Target, a type I restriction modification DNA specificity domain-containing protein from Bacillota (possibly one domain of it): MSKLDDLIKEFCTNGVEYLKVKDIYTRLKGTSITAGKMKEIETKNGEIRIFAGGKTVINAKEDDIPNANITRVPAVLVQSRGVIDVIYFESPFTFKNEMWAYTHEKTTTVKYLYYVLKF

Starting design, a 93-residue minibinder: SFSDLENSKPGKDYRKARAKNLKAKKNGNKDEVVISSKEMLKAAAGLLFLAMKDLLKVEKENPKDKKKIKKADKNFDDIGEIKIAILRELASQ

Folding the sequences together gives this model.
């Protein structure tokens, strides 16, 4: 059981049917990138959002992101360490591998995960 | 439909818990405010699941009826925002 399943149990178990996140949602692949590289490639005109946890978020051009795994569908991102944060995002993005991100073919089902987790 | 949500078990539980919450706030009964808020949260989580299922059904059965989809989507989002608001109020206690 993932830490995400534990989080859902803590906040949503009282009379709500529990969803097994890994059984319903697709886990997204992040990008291996350093904070130094992110600072180097950050640009206001970047079409890709990069989430790094710890409230670090930048924009960058896709071609500048080494070995990028870009997501172009709605998703929920979860900070996996430190202060828990839950983000719903619909525009093209990637994220550092210490975060988790999940999607589903139905946008409504992605939003449901967001509302279940957000506090 | 929204009427089906209101008449569901979670819908009825939410109305009951909200009435208790409002009375507890008027009476200054802080323990009952917390208890009833937790009951509201549980009911809202149930409503959220039912509203998701309703929206998915509306989208499947009425894919070109934008007005019907928008209404079901608004109901779903409203319940999601209510749940977040209850949780934030509880965290501030």
């Amino acid at each position: 059981m993932s830490k995400l399943d534990d989080l859902i149990k803590e906040f949503c178990t009282n009379g709500v049917e529990y969803l097994k996140v890994k059984d319903i949602y697709t886990r997204l692949k992040g990008t291996s990138i350093t904070a130094g590289k992110m600072k180097e490639i950050e640009t206001k005109n970047g079409e890709i959002r990069i989430f790094a946890g710890g409230k670090t978020v930048i924009n960058a051009k896709e071609d500048d992101i080494p070995n990028a795994n870009i997501t172009r569908v709605p998703a929920v991102l979860v900070q996996s360490r430190g202060v828990i944060d839950v983000i719903y995002f619909e525009s093209p993005f990637t994220f550092k591998n210490e975060m988790w991100a999940y999607t589903h073919e139905k946008t409504t089902t992605v939003k449901y995960l967001y509302y279940v987790l957000k506090f | 439909s929204f009427s089906d949500l209101e008449n569901s078990k979670p819908g009825k539980d939410y109305r009951k818990a909200r009435a208790k919450n409002l009375k507890a706030k008027k009476n200054g009964n802080k323990d009952e405010v917390v208890i009833s808020s937790k009951e509201m949260l549980k009911a809202a989580a149930g409503l959220l699941f039912l509203a998701m299922k309703d929206l998915l059904k509306v989208e499947k059965e009425n894919p070109k009826d934008k007005k019907k989809i928008k209404k079901a989507d608004k109901n779903f989002d409203d319940i999601g925002e209510i749940k977040i608001a209850i949780l934030r109020e509880l965290a501030s206690q």

The site centred on a target helix running from Thr108 to Leu117, flanked by loop residues Lys106, Lys118 and Phe119. The binder met it with helices 3 and 4. All structures and outcomes reported here were computed, and none was measured.

The first mutant, Glu59→Tyr, was predicted to bind far less strongly than the starting design. Glu59, in binder helix 3, had hydrogen-bonded to target Thr108, and the mutant had no reliable bound structure. A bulky ring was probably a poor substitute for the carboxylate that accepted this bond.

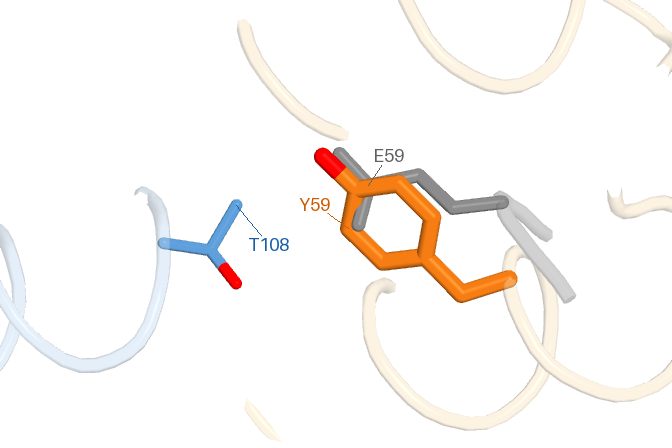
Glu59→Tyr beside target Thr108, with the old side chain gray, the new one orange and target residues blue. Here and below, any dashes link polar atoms that lie close in one sampled model; a bond that most other predictions lack is treated as absent in the text.

Predicted affinity after Gly80→Asp was far lower. Gly80, in helix 4, had only grazed target Tyr115, and with aspartate the binder could not be placed confidently. The change may have forced a charge into a tight space beside the ring.

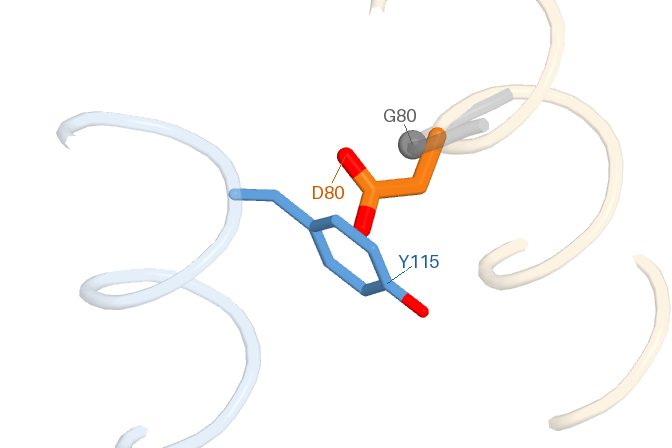
Gly80→Asp near target Tyr115, laid onto the earlier design's pose.

Gly80→Tyr was flagged for a large predicted loss of affinity. No dependable complex emerged here either. Since a small charged side chain and a large aromatic one both fared badly, glycine probably served by leaving room for target Tyr115.

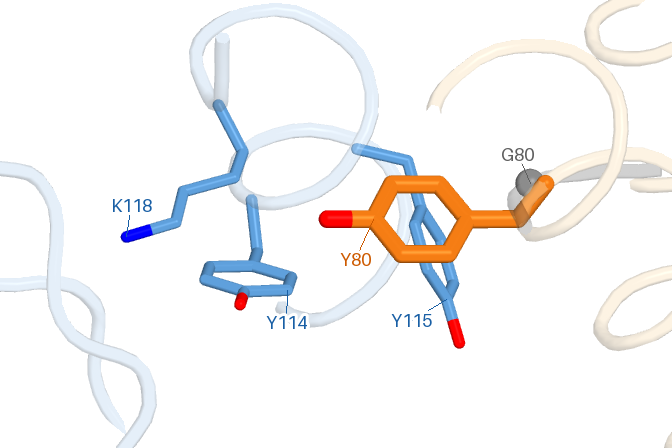
Gly80→Tyr among target Tyr114, Tyr115 and Lys118, laid onto the earlier design's pose.

With Phe49→Tyr installed, the design was predicted to be a superior binder, and it became the running best. Both rings packed against target Tyr112 from helix 3. The added hydroxyl made no identified hydrogen bond, so the contacts did not explain the gain.

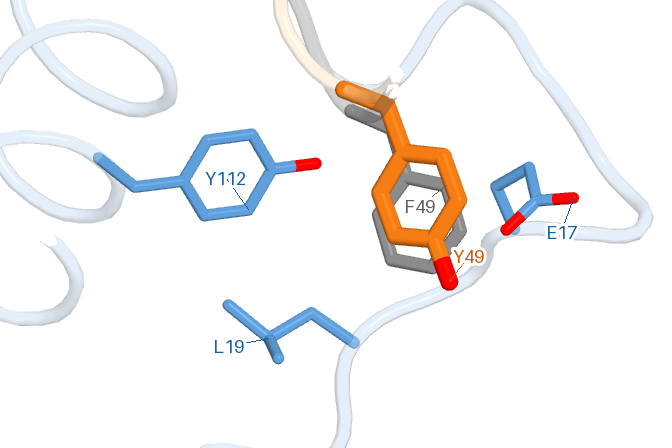
Phe49→Tyr with target Glu17, Leu19 and Tyr112.

Lys83→Tyr was classed as strongly affinity-reducing in the prediction. Lys83, in helix 4, had hydrogen-bonded to the backbone of target Tyr115 and Val116, and the mutant's placement was uncertain. Lysine suits the exposed carbonyls at a helix's C-terminal end, and losing that cap plausibly caused the drop in this background.

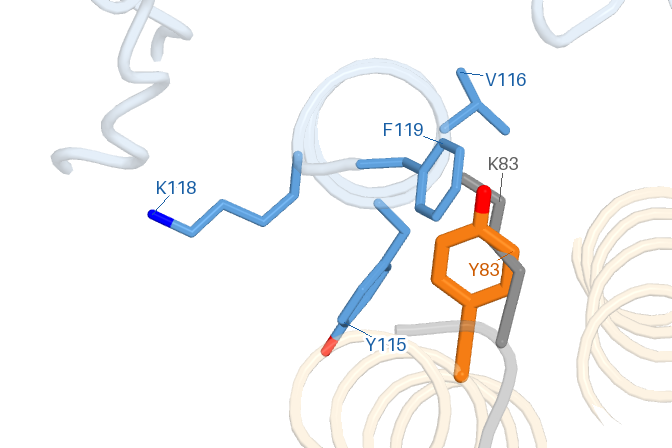
Lys83→Tyr with target Tyr115, Val116, Lys118 and Phe119.

The Leu56→Ile mutant was expected to bind less strongly than the running best. Either side chain lay against target Lys106 and Thr108 from helix 3, so the contacts offered no explanation. Isoleucine's branch next to the backbone may have suited the helix less well.

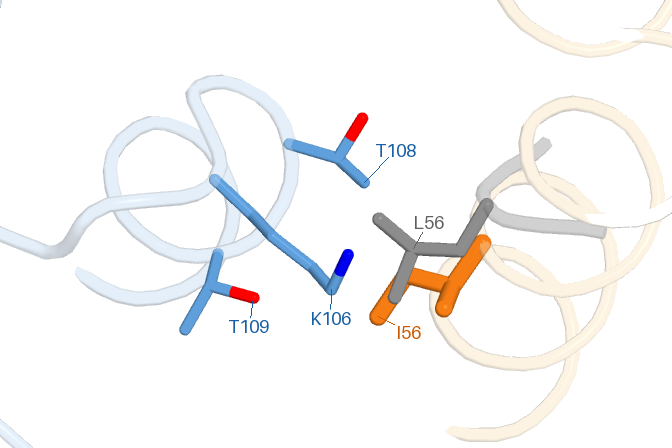
Leu56→Ile with target Lys106, Thr108 and Thr109.

Modelled affinity fell sharply after Ile84→Tyr. Ile84, in helix 4, had nestled against target Tyr115 and Lys118, whereas the mutant gave no credible binding mode. The space there probably suited a compact aliphatic group better than a long aromatic one.

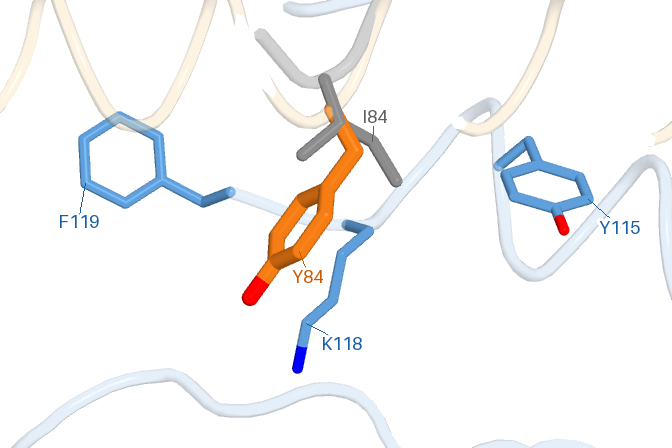
Ile84→Tyr with target Tyr115, Lys118 and Phe119.

Leu41→Ala, Tyr49→His and Phe76→Met together were flagged for a large predicted loss. In helix 3, Leu41 had brushed target Thr13 and Tyr49 had packed on target Tyr112; in helix 4, Phe76 had rested on target Lys111, Tyr112 and Tyr115. No reliable complex remained. Weaker aromatic packing was a plausible cause, but no single change could be blamed.

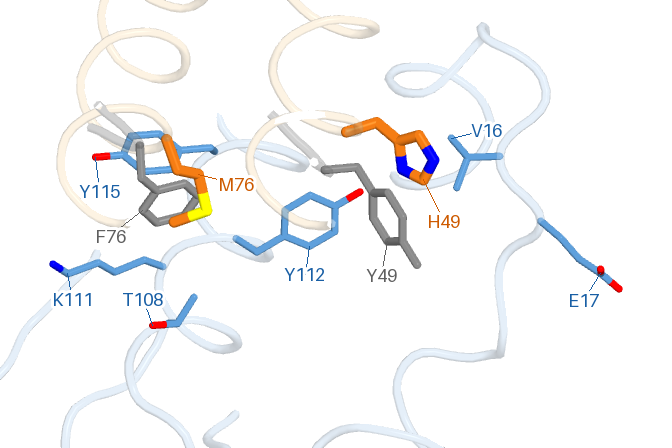
Phe76→Met and Tyr49→His with target residues including Lys111, Tyr112 and Tyr115.

With Met52→Gln, the design was modelled as a far inferior binder. Met52, in helix 3, had packed against target Tyr112, and the mutant could not be docked with confidence. Glutamine is similar in length, which suggested that its polar amide was a poor match for the ring.

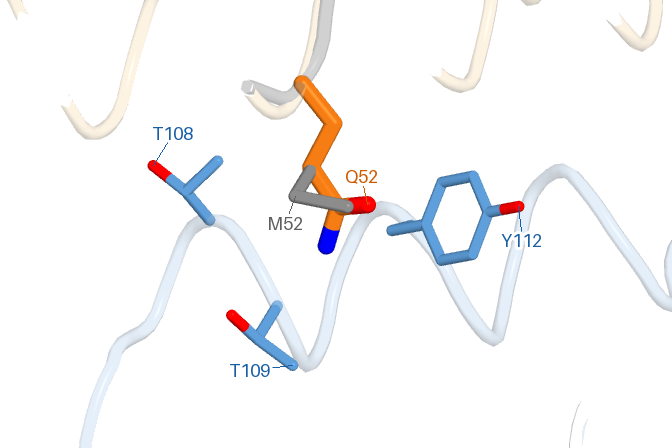
Met52→Gln with target Thr108, Thr109 and Tyr112, laid onto the earlier design's pose.

The combination of Leu56→Glu, Lys83→Ala and Ile84→Phe was predicted to be strongly affinity-reducing. It put a charge where leucine had met target Lys106 and Thr108, removed the backbone bonds to target Tyr115 and Val116, and enlarged the side chain beside target Tyr115 and Lys118. The bound arrangement became uncertain, and any of the three could have contributed.

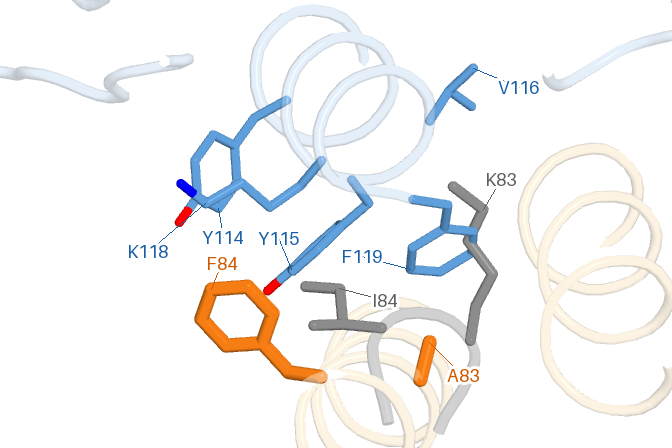
Ile84→Phe and Lys83→Ala with target Tyr114, Tyr115, Val116, Lys118 and Phe119.

The Tyr49→Ser mutant was predicted to bind far less strongly than the running best. It gave no trustworthy complex, and serine was probably too small to replace the packing against target Tyr112. Together with the phenylalanine result, this pointed to a need for a large ring.

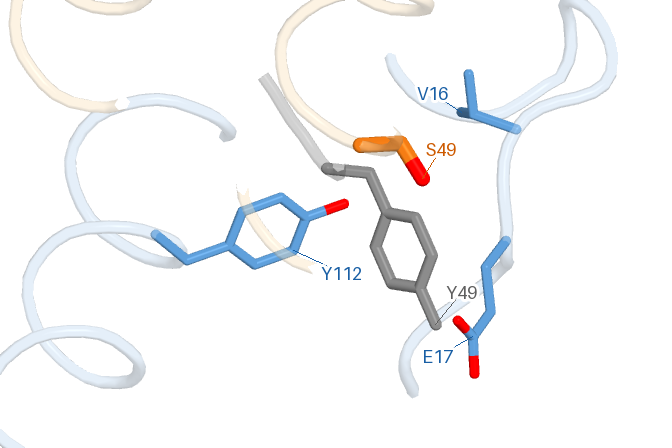
Tyr49→Ser with target Val16, Glu17 and Tyr112.

Computed affinity after Leu87→Lys was higher, and the change was carried forward. Leucine and lysine both packed on target Phe119 from helix 4. Lysine's long carbon chain could preserve that contact while bringing a positive charge near the end of the target helix, although no new bond appeared to account for the gain.

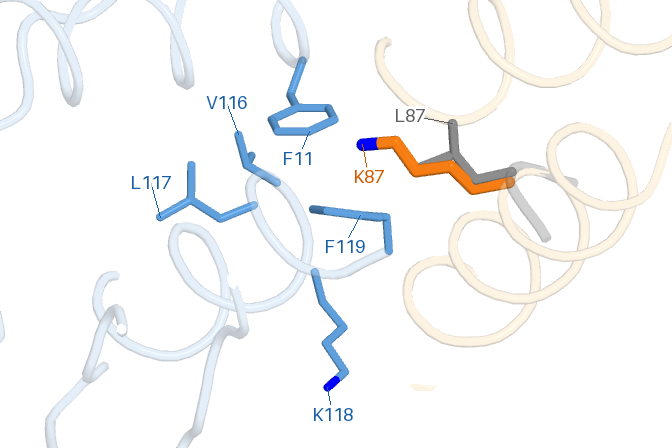
Leu87→Lys with target Phe11, Val116, Leu117, Lys118 and Phe119.

Lys83→Tyr, now made alongside Lys87, was flagged for a predicted gain and became the running best. Tyr83 packed on target Tyr115 and Val116, while binder Lys87 took over the hydrogen bonds to their backbone. Binder Met52 also gained contact with target Thr108. The reversal from the earlier result suggested that position 83 was free to take a ring only once another lysine could cap the helix.

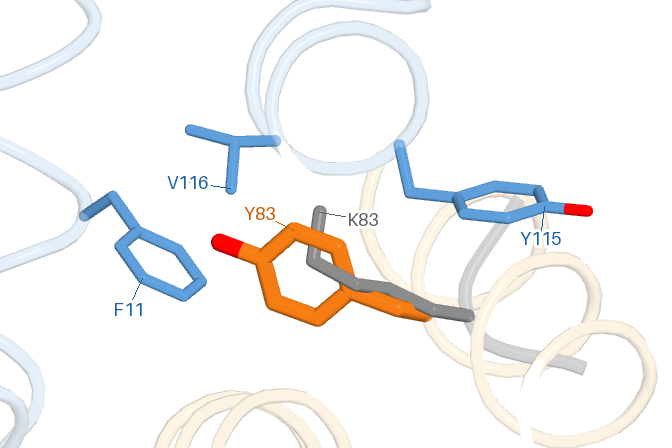
Lys83→Tyr with target Phe11, Tyr115 and Val116.

With Met52→Phe, Asp73→Ser and Glu81→Gln installed, the design was predicted to be a superior binder, and all three were kept. Phe52 retained the contacts with target Thr108 and Tyr112 and added Thr109. In helix 4, Ser73 gave up the salt bridge to target Lys111, and Gln81, like the glutamate, only skimmed target Tyr115. Binder Leu56 lost contact with target Lys106. Broader packing at position 52 may have helped, but its contribution was not isolated.

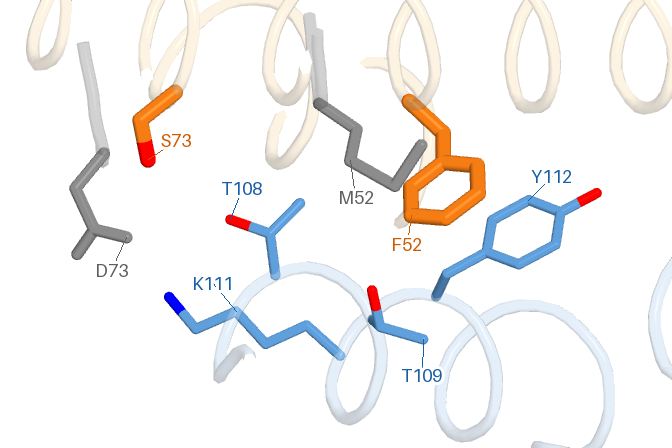
Met52→Phe and Asp73→Ser with target Thr108, Thr109, Lys111 and Tyr112.

Lys87→Trp was computed to be strongly affinity-reducing. Lys87 had by then been hydrogen-bonding to the backbone of target Tyr115, Val116 and Lys118, and the mutant had no well-defined placement. With tyrosine already at position 83, the change probably left the target helix uncapped.

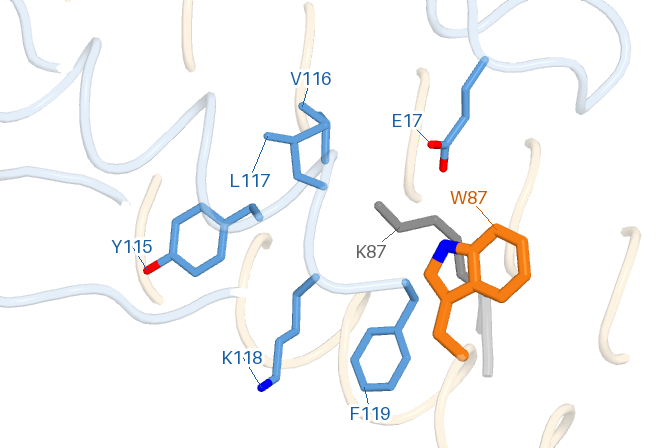
Lys87→Trp with target residues including Tyr115, Val116, Lys118 and Phe119.

The Phe52→Tyr mutant was predicted to bind about as strongly as the running best and was not adopted. Tyr52 kept the packing on target Thr108, Thr109 and Tyr112 and added a hydrogen bond to Thr109. Binder Ala91 gained contact with target Phe119, while binder Tyr83 lost contact with target Val116. The new bond may simply have offset the cost of removing water from the hydroxyl.

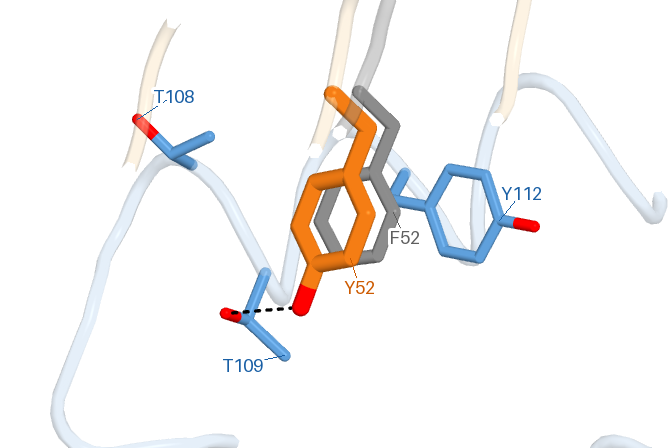
Phe52→Tyr with target Thr108, Thr109 and Tyr112.

The best design overall carried Phe49→Tyr, Met52→Phe, Asp73→Ser, Glu81→Gln, Lys83→Tyr and Leu87→Lys. It was predicted to bind far better than the start, with a confidently modelled interface.

Final design: SFSDLENSKPGKDYRKARAKNLKAKKNGNKDEVVISSKEMLKAAAGLLYLAFKDLLKVEKENPKDKKKIKKASKNFDDIGQIYIAIKRELASQ

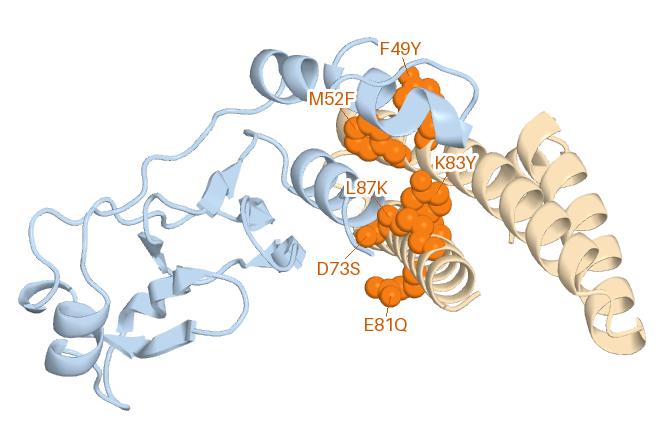
The final complex, with the target pale blue, the binder pale orange and side chains that differ from the start as orange spheres.

Overall, the predictions favored nonpolar packing along the target helix, with polar bonds near its ends. Binder Leu48, Phe76 and a phenylalanine or tyrosine at 52 covered target Tyr112, while Leu48, Phe76, Tyr83 and Ile84 surrounded target Tyr115. Binder Ala45 and Tyr83 also reached target Phe11. Tyrosine was preferred at binder position 49, although it was not among the final design's contacts.

At the start of the helix, target Thr108 was served by binder Leu55, Leu56 and a hydrogen bond from Glu59. Binder Asp77 bonded to target Lys111 and Tyr115, whereas the salt bridge from Asp73 appeared dispensable. At the far end, the predictions favored a lysine bonding to the target backbone, best supplied from position 87 with tyrosine at 83. They disfavored losing that cap, replacing Gly80 with aspartate or tyrosine, and placing tyrosine at 59 or 84, serine at 49, glutamine at 52 or isoleucine at 56.